# Side-chain changes in a minibinder against a bacterial cupin domain-containing protein

## The starting design

The starting design is a 65-residue minibinder whose two helices, joined by a short loop, lie against a bacterial cupin domain-containing protein.

Target sequence: MTKPPTIDQLVDHLQLEAHPEGGFFKETWRSELTLPSSALPGHPGLRNAGTSIIYLLPAGEVSALHRVRSDELWLHQLGDPLRLELCADSDGEFEERLVGPPPQGQLQALVPAGWWQTATPTEGPAGYSLVGCLVVPGFDFEDFEMLPAADHRNNS

Starting binder sequence: SNEEDQAEVEKLFRYIDMFRFVIQKDKNFIEAGNVSEFIKKAYEKLIEEMKQNIEDAKEELKLYQ

Predicted complex (target, then binder):
Amino acid sequence: MTKPPTIDQLVDHLQLEAHPEGGFFKETWRSELTLPSSALPGHPGLRNAGTSIIYLLPAGEVSALHRVRSDELWLHQLGDPLRLELCADSDGEFEERLVGPPPQGQLQALVPAGWWQTATPTEGPAGYSLVGCLVVPGFDFEDFEMLPAADHRNNS
Amino acid sequence: SNEEDQAEVEKLFRYIDMFRFVIQKDKNFIEAGNVSEFIKKAYEKLIEEMKQNIEDAKEELKLYQ
Repeated sequence: MTKPPTIDQLVDHLQLEAHPEGGFFKETWRSELTLPSSALPGHPGLRNAGTSIIYLLPAGEVSALHRVRSDELWLHQLGDPLRLELCADSDGEFEERLVGPPPQGQLQALVPAGWWQTATPTEGPAGYSLVGCLVVPGFDFEDFEMLPAADHRNNS
Repeated sequence: SNEEDQAEVEKLFRYIDMFRFVIQKDKNFIEAGNVSEFIKKAYEKLIEEMKQNIEDAKEELKLYQ
């Protein structure tokens, strides 16, 4: 009967870094196989075939609303279930996925390419959610878009 | 060309707007949250890096007038 690791222990042990969209991450894999842009009509240039990160989201934090040009698979690893919300339109009706252990959650959830997504941990004893995020074709910051510009210009 | 320049300018503005938003979100989290000093320092380091990214983007914008 072991207590779940703390956020500090995970960040230190896994050498995670703070992520601009919220939480902590480390890229764990980037495929050496590359795909030319001719094979990737939805992307502006060549991409690695896939990438993965380990991603820690503390309670009270949010993975800010964003989208990428690639499919993204969220994979439960440890901690509290994660509430993932997704929608094809940034102002549409968001669908909810609970990423976490069965039977309440699903171990994996797919966000289709170009869909808007946001996530928060659910309340639980760990105080965080730890997930893998697999992006196919691989992540490139050029493909990443967070919140429409108009929303940002109204900051306080 | 002008079209290529305008596309780059738009990307730089979106880049700046994105970092302004996430800086404020991260500040709000560490101010409101029950976070350790270790986690707070990690966020503060990232916030400073993002502020520098904004300044670099503003400098690049000067190339386009």

On binder helix 1, R14 forms a salt bridge with target E145, while Y15, M18 and V22 cover a hydrophobic patch made of target P20, F141, F144 and M146. Further along, binder K25, D26 and F29 gather around target E61. In the loop, binder S36 hydrogen-bonds to target D8. Helix 2 sets F38 and I39 against the target helix bearing V11, A42 and Y43 against target F24, and L46 and M50 along target A18 to P20.

All structures are computed, and the effect of each change is judged from a prediction model's score for the interface, not from measurement.

## Helix 1 beside target E145

The first design makes the change R14V, replacing the arginine that pairs with target E145. Predicted affinity decreases, and the starting design remains the baseline, the best sequence so far and the one on which the next change is made. The binder is no longer placed with confidence, so no contacts can be assigned to the valine. Possible causes include the loss of a long, positively charged side chain and the poor fit of a β-branched residue in a helix.

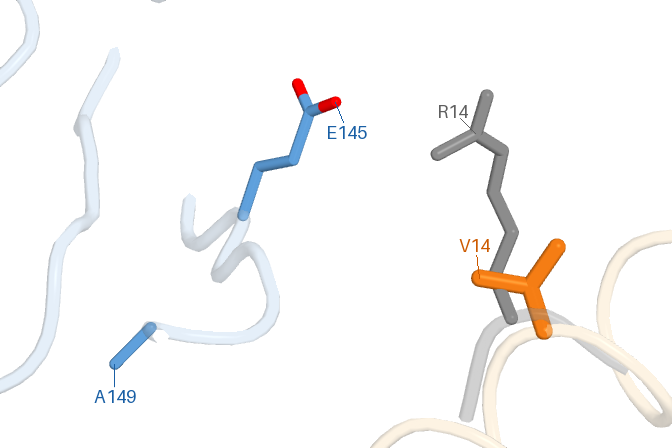
R14V is shown with the old side chain in gray, the new one in orange, and target E145 and A149 in blue. Only one of the repeated predictions is pictured each time, with dashes for its possible hydrogen bonds; a bond that most other predictions lack is treated as absent in the text.

R14S exchanges the same salt-bridging arginine for a small polar residue. This design is inferior by the score and is set aside. Its placement is again uncertain. Since a polar and a nonpolar replacement both fall short, the reach, charge or helix-forming tendency of arginine may be what matters, although these designs cannot separate the three.

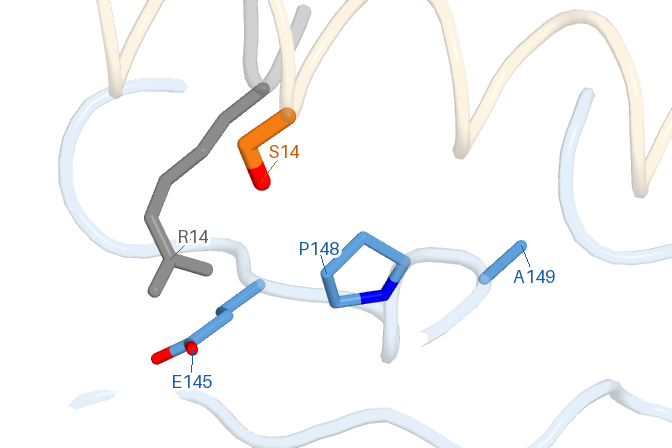
R14S is shown with target E145, P148 and A149.

## The target segment from A18 to F24

On helix 2, L46N puts an amide in place of the leucine resting on target A18 and H19. Predicted affinity is essentially unchanged, and the baseline keeps its leucine. The asparagine touches only target A18. Elsewhere, binder V22 loses contact with target M146, binder K25 its hydrogen bond to the target E21 backbone, and binder R14 its salt bridge. That these losses cost so little suggests that the salt bridge alone does not explain the results at position 14.

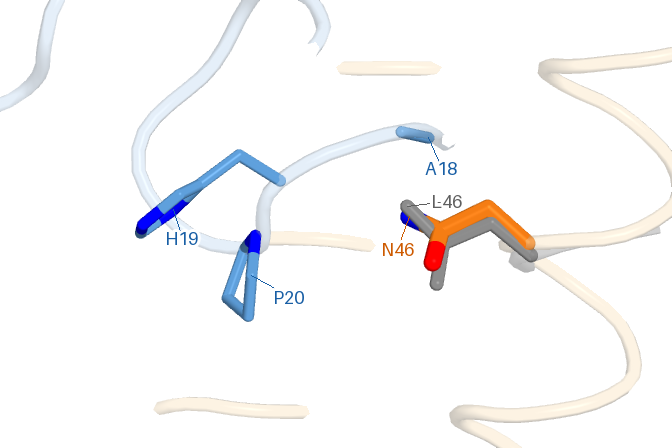
L46N appears beside target A18, H19 and P20.

Y43R replaces a tyrosine that lies against target F24 and hydrogen-bonds to target E61 and the G23 backbone. Predicted affinity increases, and this design becomes the baseline. The arginine preserves the F24 and G23 contacts, reaches target A18, and forms a salt bridge with E61. Binder K25 meanwhile gives up target E61 and the E21 backbone for a hydrogen bond to the target P20 backbone, and the salt bridge from binder R14 is lost. Arginine probably suits the site because its long stem can pack as the ring does while its charged tip complements the glutamate.

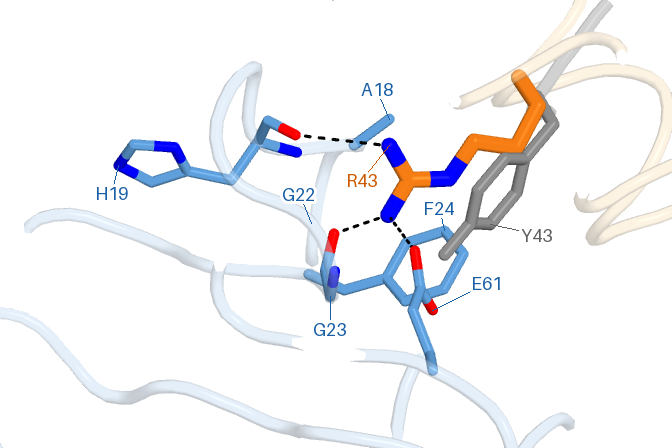
Y43R is drawn among target A18, G23, F24 and E61.

In K25R, the helix 1 lysine now bonded to the target P20 backbone becomes arginine. The design is superior by the score, so the change is carried forward with Y43R. R25 hydrogen-bonds to the backbone of both target H19 and P20, and a salt bridge appears between binder K45 and target E17. A likely explanation is that the broad guanidinium group spans neighboring backbone carbonyls more readily than a single amine.

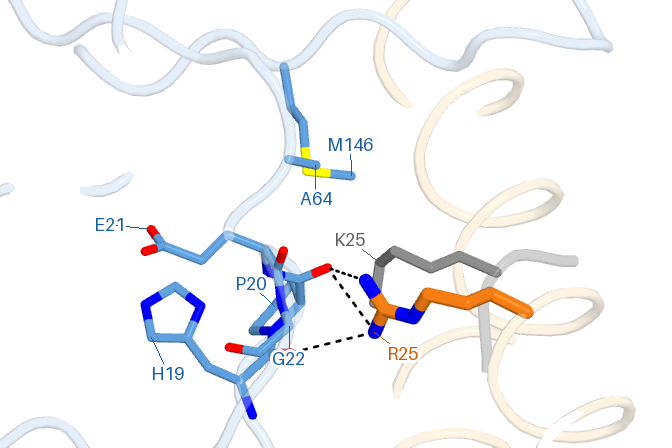
K25R is shown near target H19, P20, E21 and G22.

## Helix 1 and the target's C-terminal region

D17E lengthens an acidic side chain that only grazes target R153. The score holds steady, and the change is not retained. The glutamate makes an equally marginal contact with target P148, so neither residue seems engaged enough to matter.

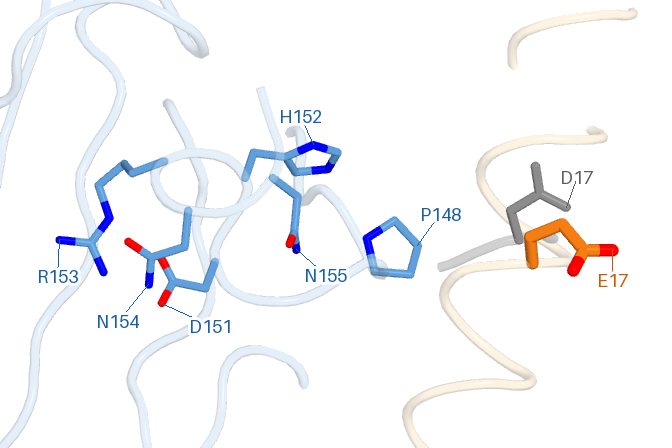
D17E appears with nearby target residues, including P148, H152 and R153.

F13E places a charge where the binder has a phenylalanine with no consistent target contact. Predicted affinity stays about the same, and the baseline stands. The glutamate also finds no regular partner. A salt bridge forms between binder K11 and target E142, but brings no evident net benefit.

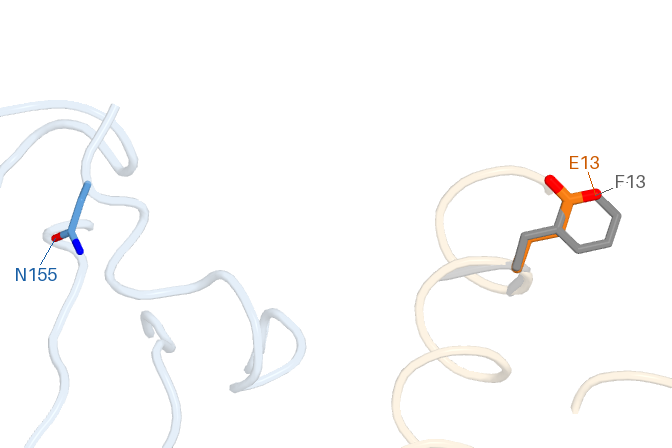
F13E is shown with target N155.

M18Y substitutes an aromatic ring for the methionine nestled against target F141, F144 and M146. Predicted affinity decreases sharply, and methionine is kept. The tyrosine still meets F144 and M146 but leaves F141, instead touching target P20 and hydrogen-bonding to the P20 and E21 backbone. A flexible, nonpolar side chain probably fits this patch better than a rigid phenol, and the added hydrogen bonds do not make up the difference.

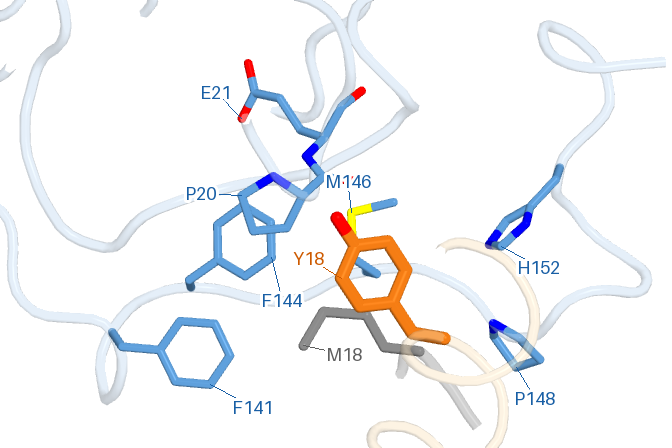
M18Y is drawn among target P20, E21, F141, F144 and M146.

Y15L changes a tyrosine that, in the current baseline, only brushes target F141, E142 and F144. The two designs are comparable by the score, and tyrosine stays. The leucine has no persistent contact with the target, which suggests that the ring's glancing contacts contribute little.

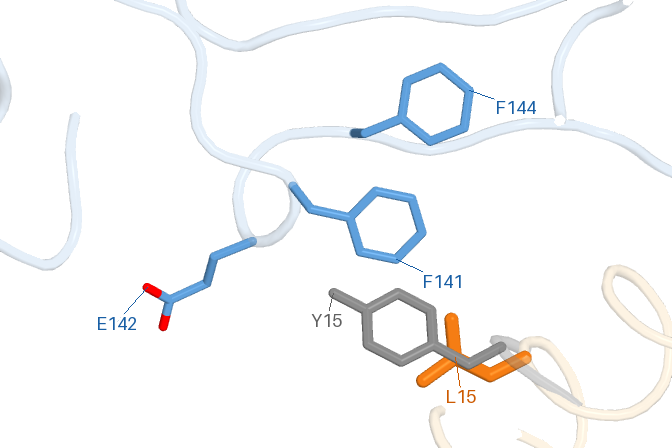
Y15L appears beside target F141, E142 and F144.

## Positions flanking the binder loop and along helix 2

F38L alters a residue near the beginning of helix 2. This phenylalanine lies on target D8 and V11 in the starting design but holds no stable contact in the current baseline. Predicted affinity increases, and F38L joins Y43R and K25R in the baseline. The leucine settles against target D8, V11 and D12, presumably because an aliphatic side chain matches this face of the target helix better than a flat ring.

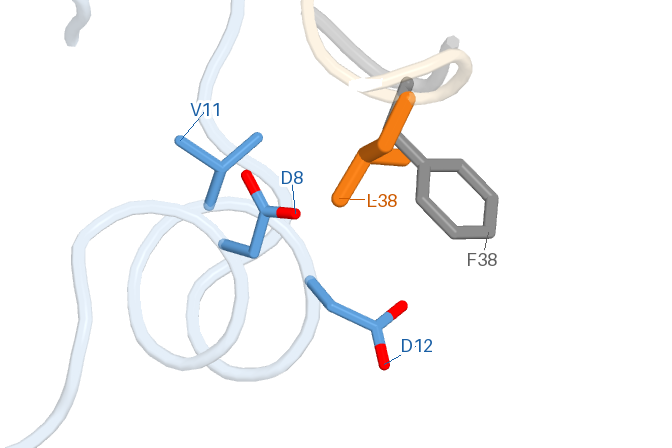
F38L is shown with target D8, V11 and D12.

Across the loop on helix 1, D26L replaces an aspartate in faint contact with target A18. The result is inferior by the score, and the aspartate is retained. The leucine does not engage the target. Binder R25 shifts a backbone hydrogen bond from target H19 to E21, and binder R43 no longer rests on target F24. The aspartate may therefore act indirectly, with its negative charge helping to orient the two arginines.

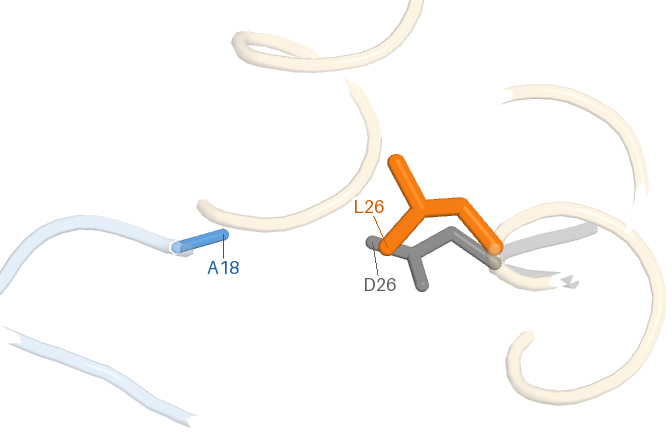
D26L is drawn with target A18.

E55I makes a hydrophobic change far along helix 2, at a glutamate with no regular target contact. Predicted affinity shows no appreciable change, and the baseline is kept. The isoleucine is likewise out of contact, as expected for a position away from the interface.

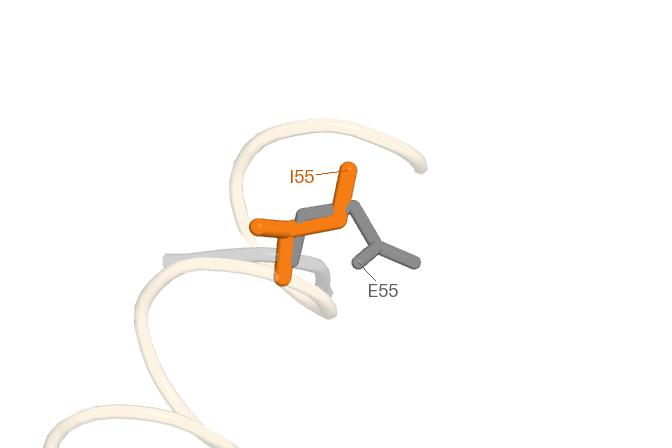
E55I is shown alone, with no target residue near enough to draw.

I39L moves the branch point of a side chain that sits on target V11 and F24. By the score this design is level with the baseline, which keeps isoleucine. The leucine maintains both contacts and adds target I7, so the hydrophobic site appears to accept either shape.

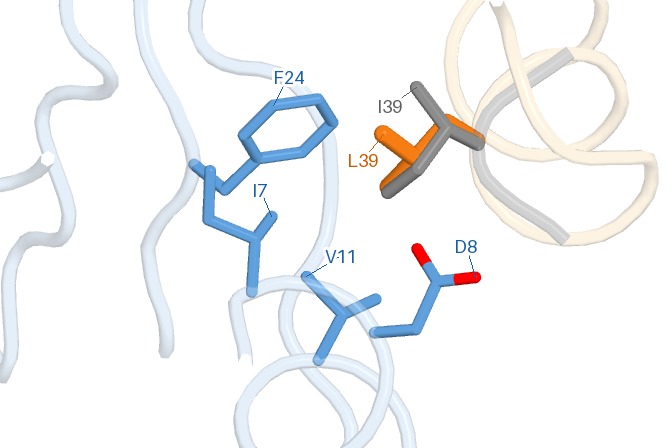
I39L appears among target I7, D8, V11 and F24.

L38K introduces a positive charge at the leucine lying against target D8, V11 and D12. Predicted affinity decreases, and leucine remains. The lysine touches V11 and D12 and forms a salt bridge with D12, but loses D8. A surface ion pair, which must compete with water, is probably worth less here than close nonpolar packing.

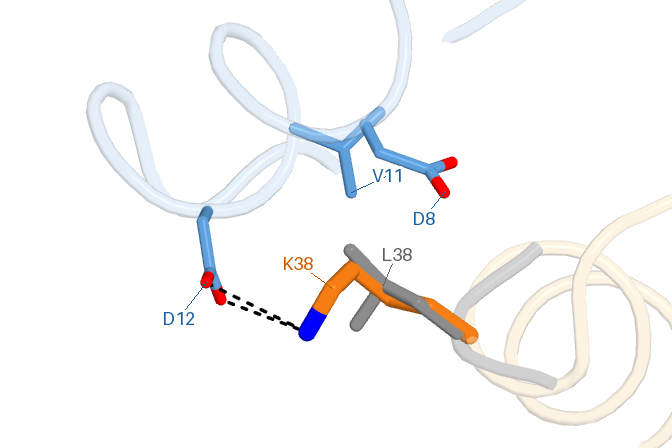
L38K is shown beside target D8, V11 and D12.

## Hydrophobic contacts on both helices

On helix 1, F19W enlarges a ring that leans on target F141. Predicted affinity is much the same, and the change is not adopted. The tryptophan contacts the same residue and no other, suggesting that there is room for the larger ring but nothing more for it to grip.

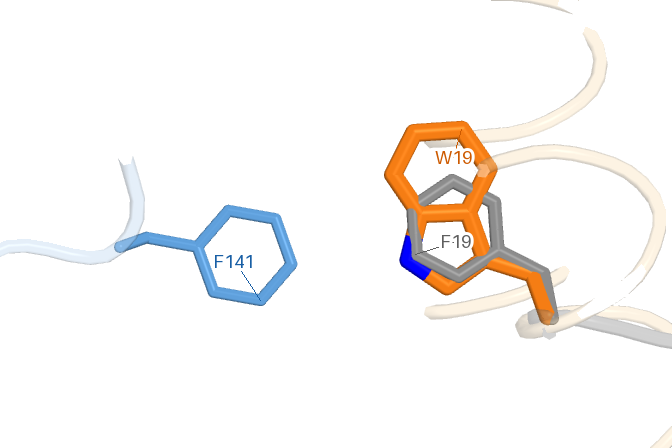
F19W is drawn with target F141.

L38M offers an unbranched, nonpolar side chain in place of the leucine on target D8, V11 and D12. The score does not distinguish it from the baseline, so leucine is kept. Methionine reproduces all of these contacts. Taken with phenylalanine and lysine, it points to a preference for an uncharged, nonaromatic side chain at this position.

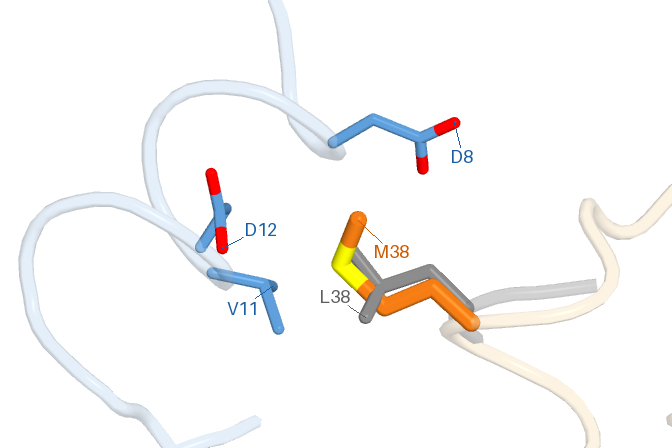
L38M appears next to target D8, V11 and D12.

L46W puts tryptophan at the helix 2 leucine that now contacts target A18 and P20. The design is markedly inferior by the score and is discarded. The binder cannot be positioned reliably, so there are no new contacts to interpret. Because the similarly sized asparagine is tolerated here, excess bulk is the likeliest cause.

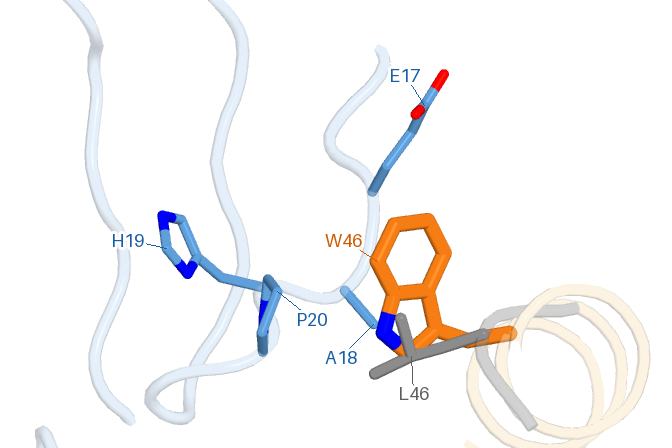
L46W is shown with target E17, A18, H19 and P20.

## The complete interface

The best design overall carries K25R, F38L and Y43R. It is far superior to the starting design by the score, and its interface is predicted with confidence.

Final binder sequence: SNEEDQAEVEKLFRYIDMFRFVIQRDKNFIEAGNVSELIKKAREKLIEEMKQNIEDAKEELKLYQ

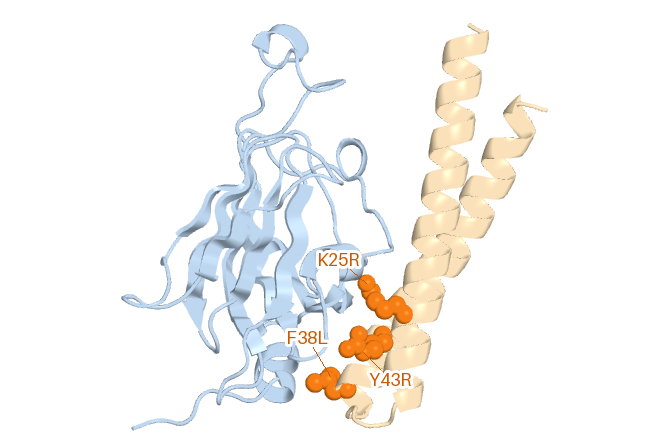
The whole final complex is shown with the target in pale blue, the binder in pale orange, and the side chains that differ from the start as orange spheres.

The predictions favor a binder that combines two well-placed arginines with moderately sized hydrophobic side chains. Arginine at binder position 43 lies on target F24 while pairing with E61, and arginine at 25 hydrogen-bonds to the target backbone at H19 and P20. Aspartate at 26 and arginine at 14 are worth keeping, although neither makes a firm target contact in the final model. For packing, the favored residues are methionine at 18 against target F141, F144 and M146, leucine or methionine at 38 against the helix around target V11, and isoleucine or leucine at 39 against target V11 and F24. Position 46, beside target A18, accepts a side chain about the size of leucine.

The changes most to be avoided are bulky rings at closely fitted sites, namely tyrosine at binder position 18 and tryptophan at 46. A new hydrogen bond or salt bridge does not ensure higher predicted affinity when packing is lost with it, as M18Y and L38K illustrate. Binder positions 13, 15, 17, 19 and 55 each tolerate the one alternative tested, with no predicted gain.